Interviewer: How does an antibody grip a surface where arginines, lysines and histidines mingle with acidic groups and a few hydrophobic side chains? That is the problem posed by this site on a DUF2249 domain-containing protein from Actinomycetes.

The target sequence is: MTLYDPHAAADTDEFDVRKIPKSQRHPMIFARFDELAAGESFVLVNSHDPIHLREEFARDRPGTYDWRYLQGSTSDRLWRIRIVRITEP

The starting antibody Fv is: VH: EVKLEESGGGLVQPGGSMKLSCATSGFTFSDYDMDWVRQSPEKGLEWVAEIGDKIDSSATYYAESVKGRFTISRDDSKRRVYLQMNTLRAEDTGIYYCTGLQEGDYPIEYWGQGTLVTVSA VL: DVVMTQTPLSLPVSLGNQASISCRSSQSLLDYYGDNRLHWYLQKPGQSPKLLIYKASNRYSGVPDRFSGSGSGTDFTLKISRVEAEDLGVYFCSQSHQYPITFGSGTKLEIK

Designer: Every structure and effect here is computed, with outcomes judged from predicted interfaces rather than measured. Numbering is sequential along each chain. I label antibody residues heavy or light, and unlabelled residues belong to the target. Each design is made from the best so far, the reference.

Interviewer: What do heavy D33→Y in CDR-H1 and heavy S57→T in CDR-H2 do?

Designer: Predicted affinity increases, and this design becomes the reference. Heavy position 33 trades a salt bridge with K22 for packing and a hydrogen bond with H48, a histidine that suits both the ring and the hydroxyl of tyrosine. K22 gains contacts with heavy D31. Heavy T57 loses the serine's hydrogen bond to H52, so the tyrosine is the likelier contributor, though neither mutation appears alone.

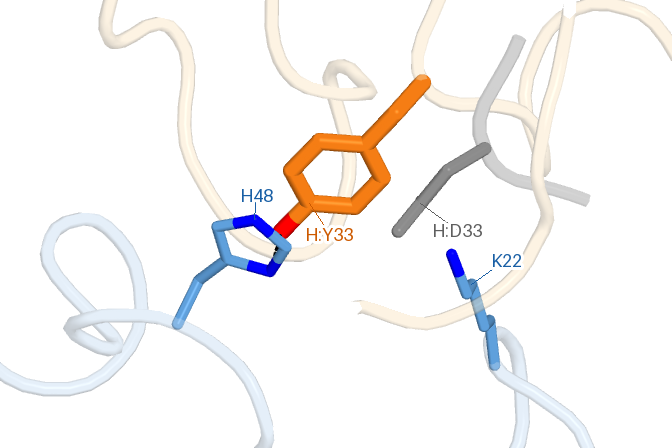
Heavy D33→Y beside K22 and H48, with the old side chain gray, the new one orange and target residues blue. Here and below, any dashes link polar atoms that lie close in one sampled model; the description keeps to bonds found in a majority of the models.

Interviewer: How about heavy D56→K in CDR-H2 with light Q98→S in CDR-L3?

Designer: That design is predicted to bind much more weakly. In the reference, heavy D56 hydrogen-bonds to N46, while light Q98 only grazes the loop from S75 to R77. Lysine may be unwelcome near so basic a site, but the complex is too uncertain to show new contacts.

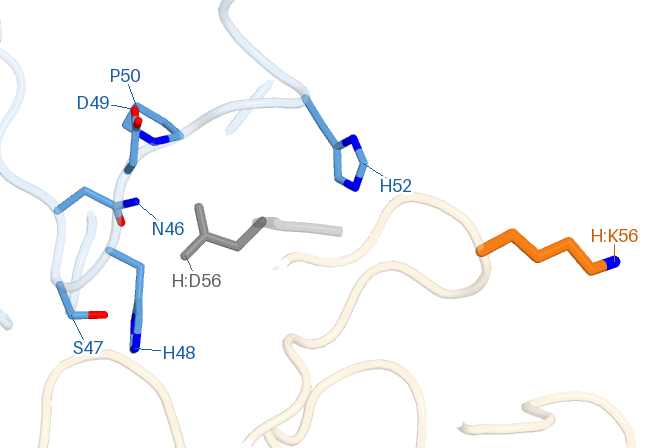
Heavy D56→K overlaid on the reference pose, near N46, H48, D49 and H52.

Interviewer: And heavy S58→Y, also in CDR-H2, with light Q98→D?

Designer: The modelled interface deteriorates sharply, leaving no reliable placement for the antibody. Heavy S58 bonds to H52 through both backbone and side chain, an arrangement a bulky ring might disturb. I cannot separate that from the added charge at light position 98.

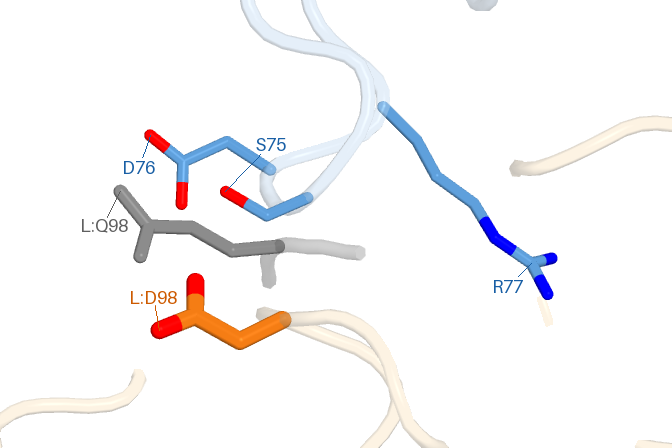
Light Q98→D beside S75, D76 and R77.

Interviewer: What follows from heavy T57→N, heavy L101→Y in CDR-H3 and light G34→D in CDR-L1?

Designer: The antibody is predicted to bind more tightly, and all three enter the reference. Where leucine merely brushes R77, heavy Y101 hydrogen-bonds to R77 and H48 and rests against the histidine, plausibly a better match for these polar groups. Heavy N57 turns a glancing contact with H52 into packing, while light D34 finds no lasting partner. A few hydrogen bonds disappear elsewhere, including that from heavy E50 to H48.

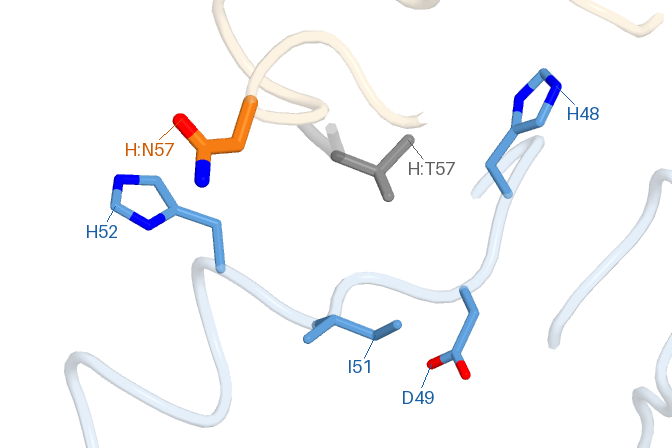
Heavy T57→N with H48, D49, I51 and H52.

Interviewer: Suppose we combine heavy D53→G and heavy N57→S in CDR-H2 with heavy G104→L in CDR-H3.

Designer: Predicted affinity falls steeply, and no trustworthy binding geometry emerges. The mutations remove the heavy D53 salt bridge to K22 and shorten the side chain against H52. Heavy G104 bonds to S47 through its backbone, so leucine may also crowd a close approach.

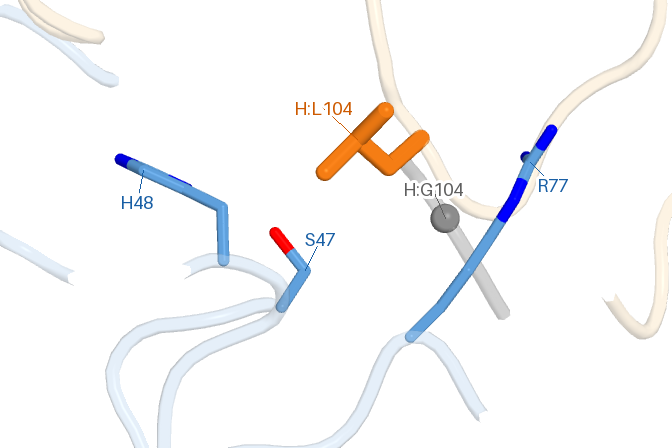
Heavy G104→L near S47, H48 and R77.

Interviewer: What about heavy D31→R in CDR-H1 and heavy E103→A in CDR-H3?

Designer: The pair is predicted to be very harmful. In the reference, heavy D31 lies against K22, and heavy E103 forms salt bridges with K22 and R25 and a hydrogen bond with S47. The new contacts are uncertain, but removing two acids and adding an arginine probably spoils the charge match.

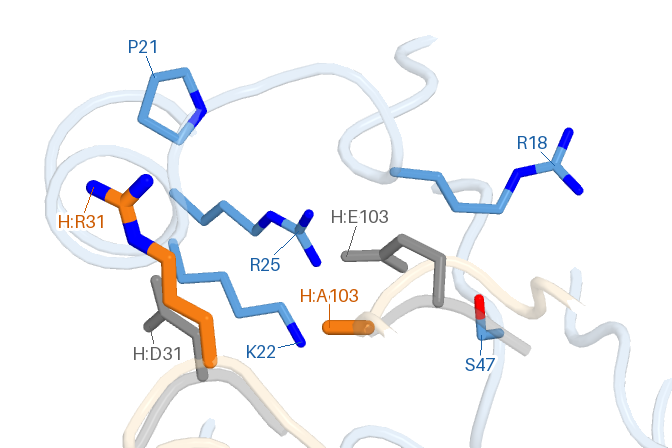
Heavy E103→A and heavy D31→R overlaid on the reference pose, with R18, K22, R25 and S47.

Interviewer: Take heavy E103→Y with two CDR-L3 mutations, light Q98→K and light Y99→L.

Designer: This is predicted to bind far worse. Heavy Y103 lies along R18 through P21 but gives up the glutamate's salt bridges and its bond to S47. Light L99 keeps a backbone bond to S75, yet lacks the tyrosine's hydrogen bonds to H48 and R77. A new salt bridge from light K98 to D76 apparently cannot compensate.

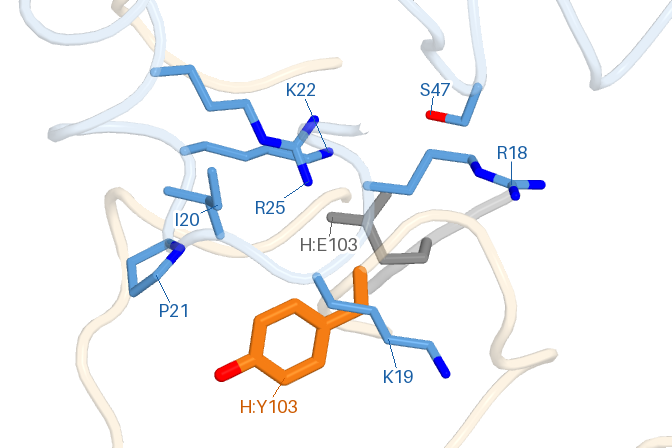
Heavy E103→Y beside R18 through K22, R25 and S47.

Interviewer: How do heavy E103→N, heavy G104→Q and light Q98→W fare?

Designer: Predicted affinity decreases greatly, and the antibody's position is unresolved. Asparagine is shorter than glutamate and neutral, so it cannot preserve the salt bridges to K22 and R25. The other mutations add bulk where the reference meets S47, S75 and D76, and may share the blame.

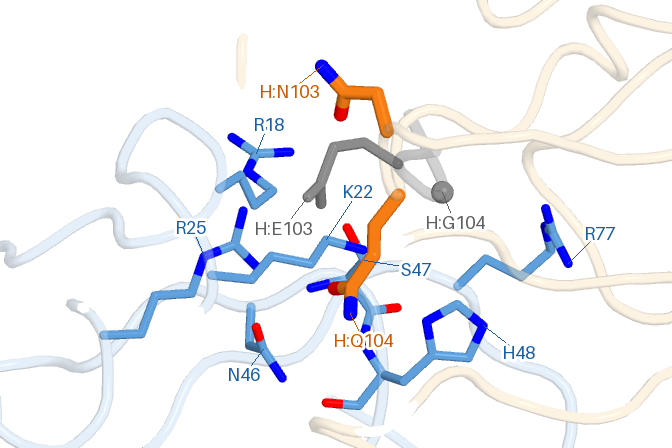
Heavy E103→N and heavy G104→Q overlaid on the reference pose, near K22, R25, S47 and R77.

Interviewer: And heavy G104→Q paired with light Y33→T in CDR-L1?

Designer: Binding is predicted to be much weaker. Light Y33 covers V45 and L78 while hydrogen-bonding to E14 and R80, satisfying both a hydrophobic patch and its charged rim. Threonine bonds to R18 instead, and neighbouring light Y32 takes over some of the packing. Heavy Q104 also loses the backbone bond to S47, so either mutation could matter.

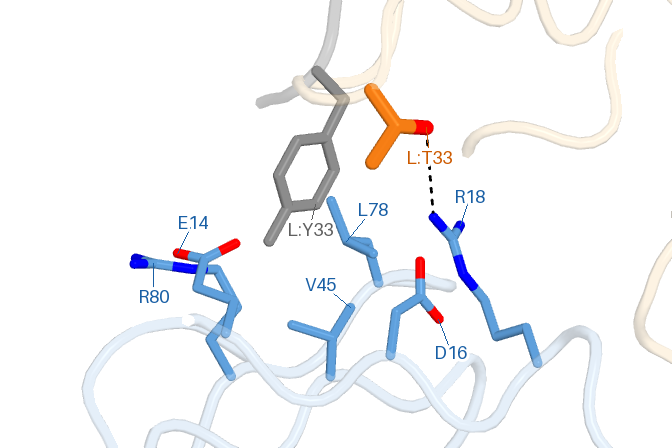
Light Y33→T among E14, R18, V45, L78 and R80.

Interviewer: What happens with heavy Y101→E, light Y32→H and light Y33→I?

Designer: The modelled interface deteriorates badly. Heavy E101 gains a salt bridge with R77 but abandons H48. Light H32 settles against V45, L78 and R80, while light I33 hardly reaches the target. I infer that the new charge pair and packing are poor substitutes for the tyrosines' combined rings and hydrogen bonds.

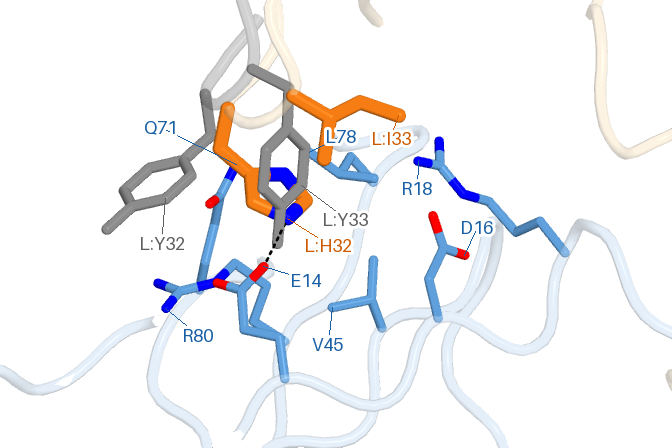
Light Y33→I and light Y32→H with E14, V45, Q71, L78 and R80.

Interviewer: Consider heavy D31→E together with heavy Q102→W in CDR-H3.

Designer: The modelled interface improves, and both join the reference. Each position keeps its backbone hydrogen bond to K22, and heavy W102 adds packing against that lysine, whose long hydrocarbon stem can suit an aromatic face. Heavy E31 preserves the negative charge. Elsewhere, heavy E50 regains its bond to H48 and heavy D105 gains a backbone bond to S47, so the benefit may be partly indirect.

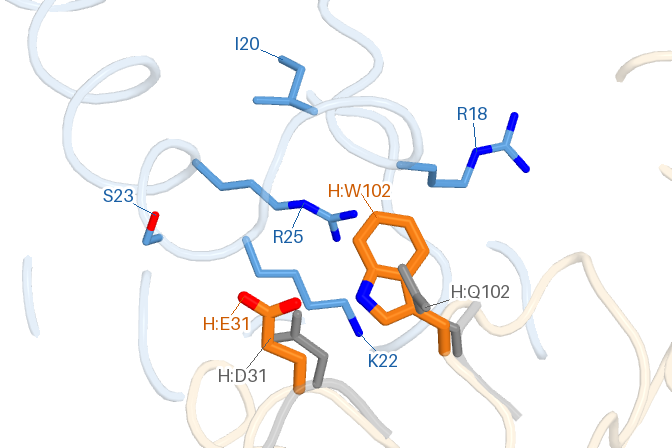
Heavy Q102→W and heavy D31→E near R18, I20, K22, S23 and R25.

Interviewer: What of heavy Y33→L with heavy D105→Y in CDR-H3?

Designer: Predicted affinity is essentially unchanged, so the reference stays. Heavy L33 only skims H48, and heavy Y101 loses its hold there too. Heavy Y105 replaces a salt bridge to R18 with packing along R18 and K19, keeping its backbone bond to S47. Gains may offset losses, but the contacts do not clearly explain this tolerance.

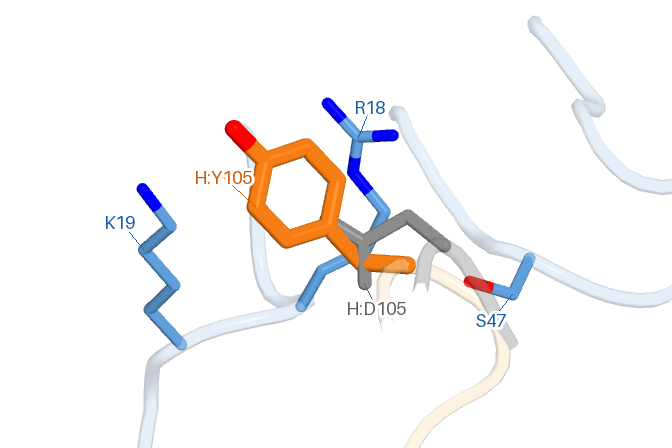
Heavy D105→Y beside R18, K19 and S47.

Interviewer: How about heavy E50→I in CDR-H2, light Y32→F and light S96→N in CDR-L3?

Designer: Together they are predicted to be strongly harmful. Isoleucine cannot make the glutamate's salt bridge to R77 or hydrogen bond to H48, and heavy Y61 and heavy Y101 also let go of that histidine. Light F32 leaves Q71 and R80, though light N96 retains the backbone bond to R77. Such scattered losses suggest a shifted fit.

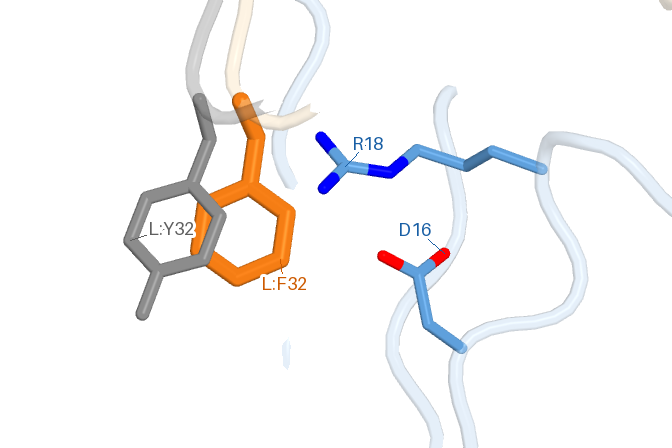
Light Y32→F near D16 and R18, with the reference antibody overlaid on the new pose.

Interviewer: And heavy E50→D with light Y32→K and light Y33→D?

Designer: That design is predicted to bind much worse. Heavy D50 keeps the charge but scarcely reaches R77, suggesting that length matters. Light K32 holds Q71 but not R80. Light D33 pairs with R18 and still touches L78, while forfeiting the tyrosine's contacts with E14, V45 and R80.

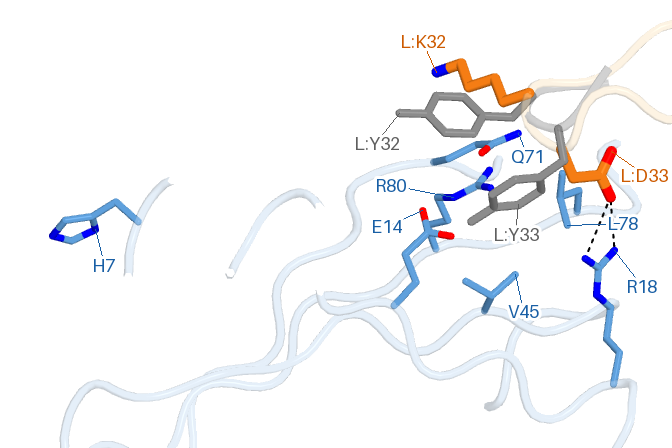
Light Y33→D and light Y32→K with E14, R18, V45, Q71, L78 and R80.

Interviewer: What do heavy Y33→D, heavy E103→Y and light S96→Y give?

Designer: A large decrease in predicted affinity, with no dependable model of the complex. They remove a ring from H48 and the acid from R25, and put a large side chain where light S96 makes its backbone bond to R77. Any of these could contribute.

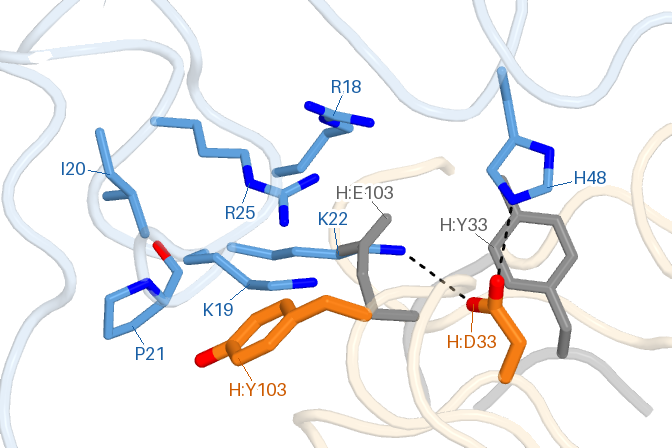
Heavy E103→Y and heavy Y33→D near R18, K22, R25 and H48.

Interviewer: And heavy Y33→S, light Y32→N and light Y99→S?

Designer: The antibody is predicted to bind far more weakly. In the reference these tyrosines collectively cover H48, Q71, S75, R77 and R80. Small polar replacements probably cannot fill that space, although the prediction is too unsure to place them.

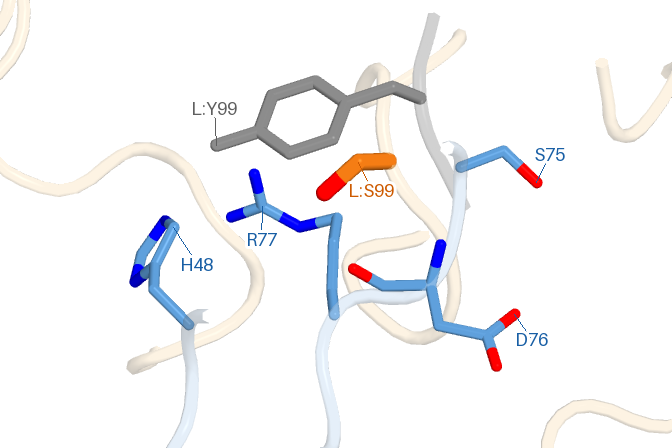
Light Y99→S overlaid on the reference pose, beside H48, S75, D76 and R77.

Interviewer: Which design comes out best overall?

Designer: The one carrying heavy D31→E, heavy D33→Y, heavy S57→N by way of threonine, heavy L101→Y, heavy Q102→W and light G34→D. It is predicted to bind far better than the start.

Its sequence is: VH: EVKLEESGGGLVQPGGSMKLSCATSGFTFSEYYMDWVRQSPEKGLEWVAEIGDKIDNSATYYAESVKGRFTISRDDSKRRVYLQMNTLRAEDTGIYYCTGYWEGDYPIEYWGQGTLVTVSA VL: DVVMTQTPLSLPVSLGNQASISCRSSQSLLDYYDDNRLHWYLQKPGQSPKLLIYKASNRYSGVPDRFSGSGSGTDFTLKISRVEAEDLGVYFCSQSHQYPITFGSGTKLEIK

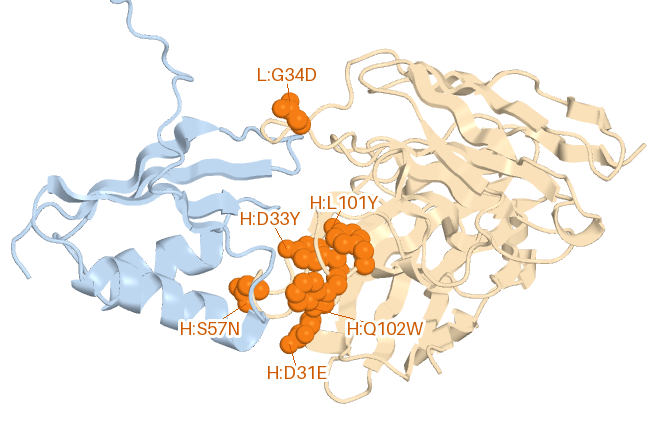
The whole final complex, with the target pale blue, the antibody pale orange and side chains that differ from the start as orange spheres.

Interviewer: So what does this target want from a binder?

Designer: The predictions favor acids that reach its basic residues: heavy E50 at R77, heavy E103 at R25 and heavy D53 at K22. They also favor aromatics that combine packing with hydrogen bonds: light Y33 over V45 and L78, heavy W102 against K22, and heavy Y33, heavy Y101 and light Y99 around H48. There is some latitude, since replacing heavy Y33 with leucine and heavy D105 with tyrosine together is predicted to be harmless.

Because the mutations come in groups, rules for single positions are inferences. Still, the predictions favor keeping glycine at heavy position 104, close to S47. They argue against neutralizing heavy E103, shortening or neutralizing heavy E50, turning the heavy chain's contact acids into bases, and replacing the light chain's contact tyrosines with smaller side chains.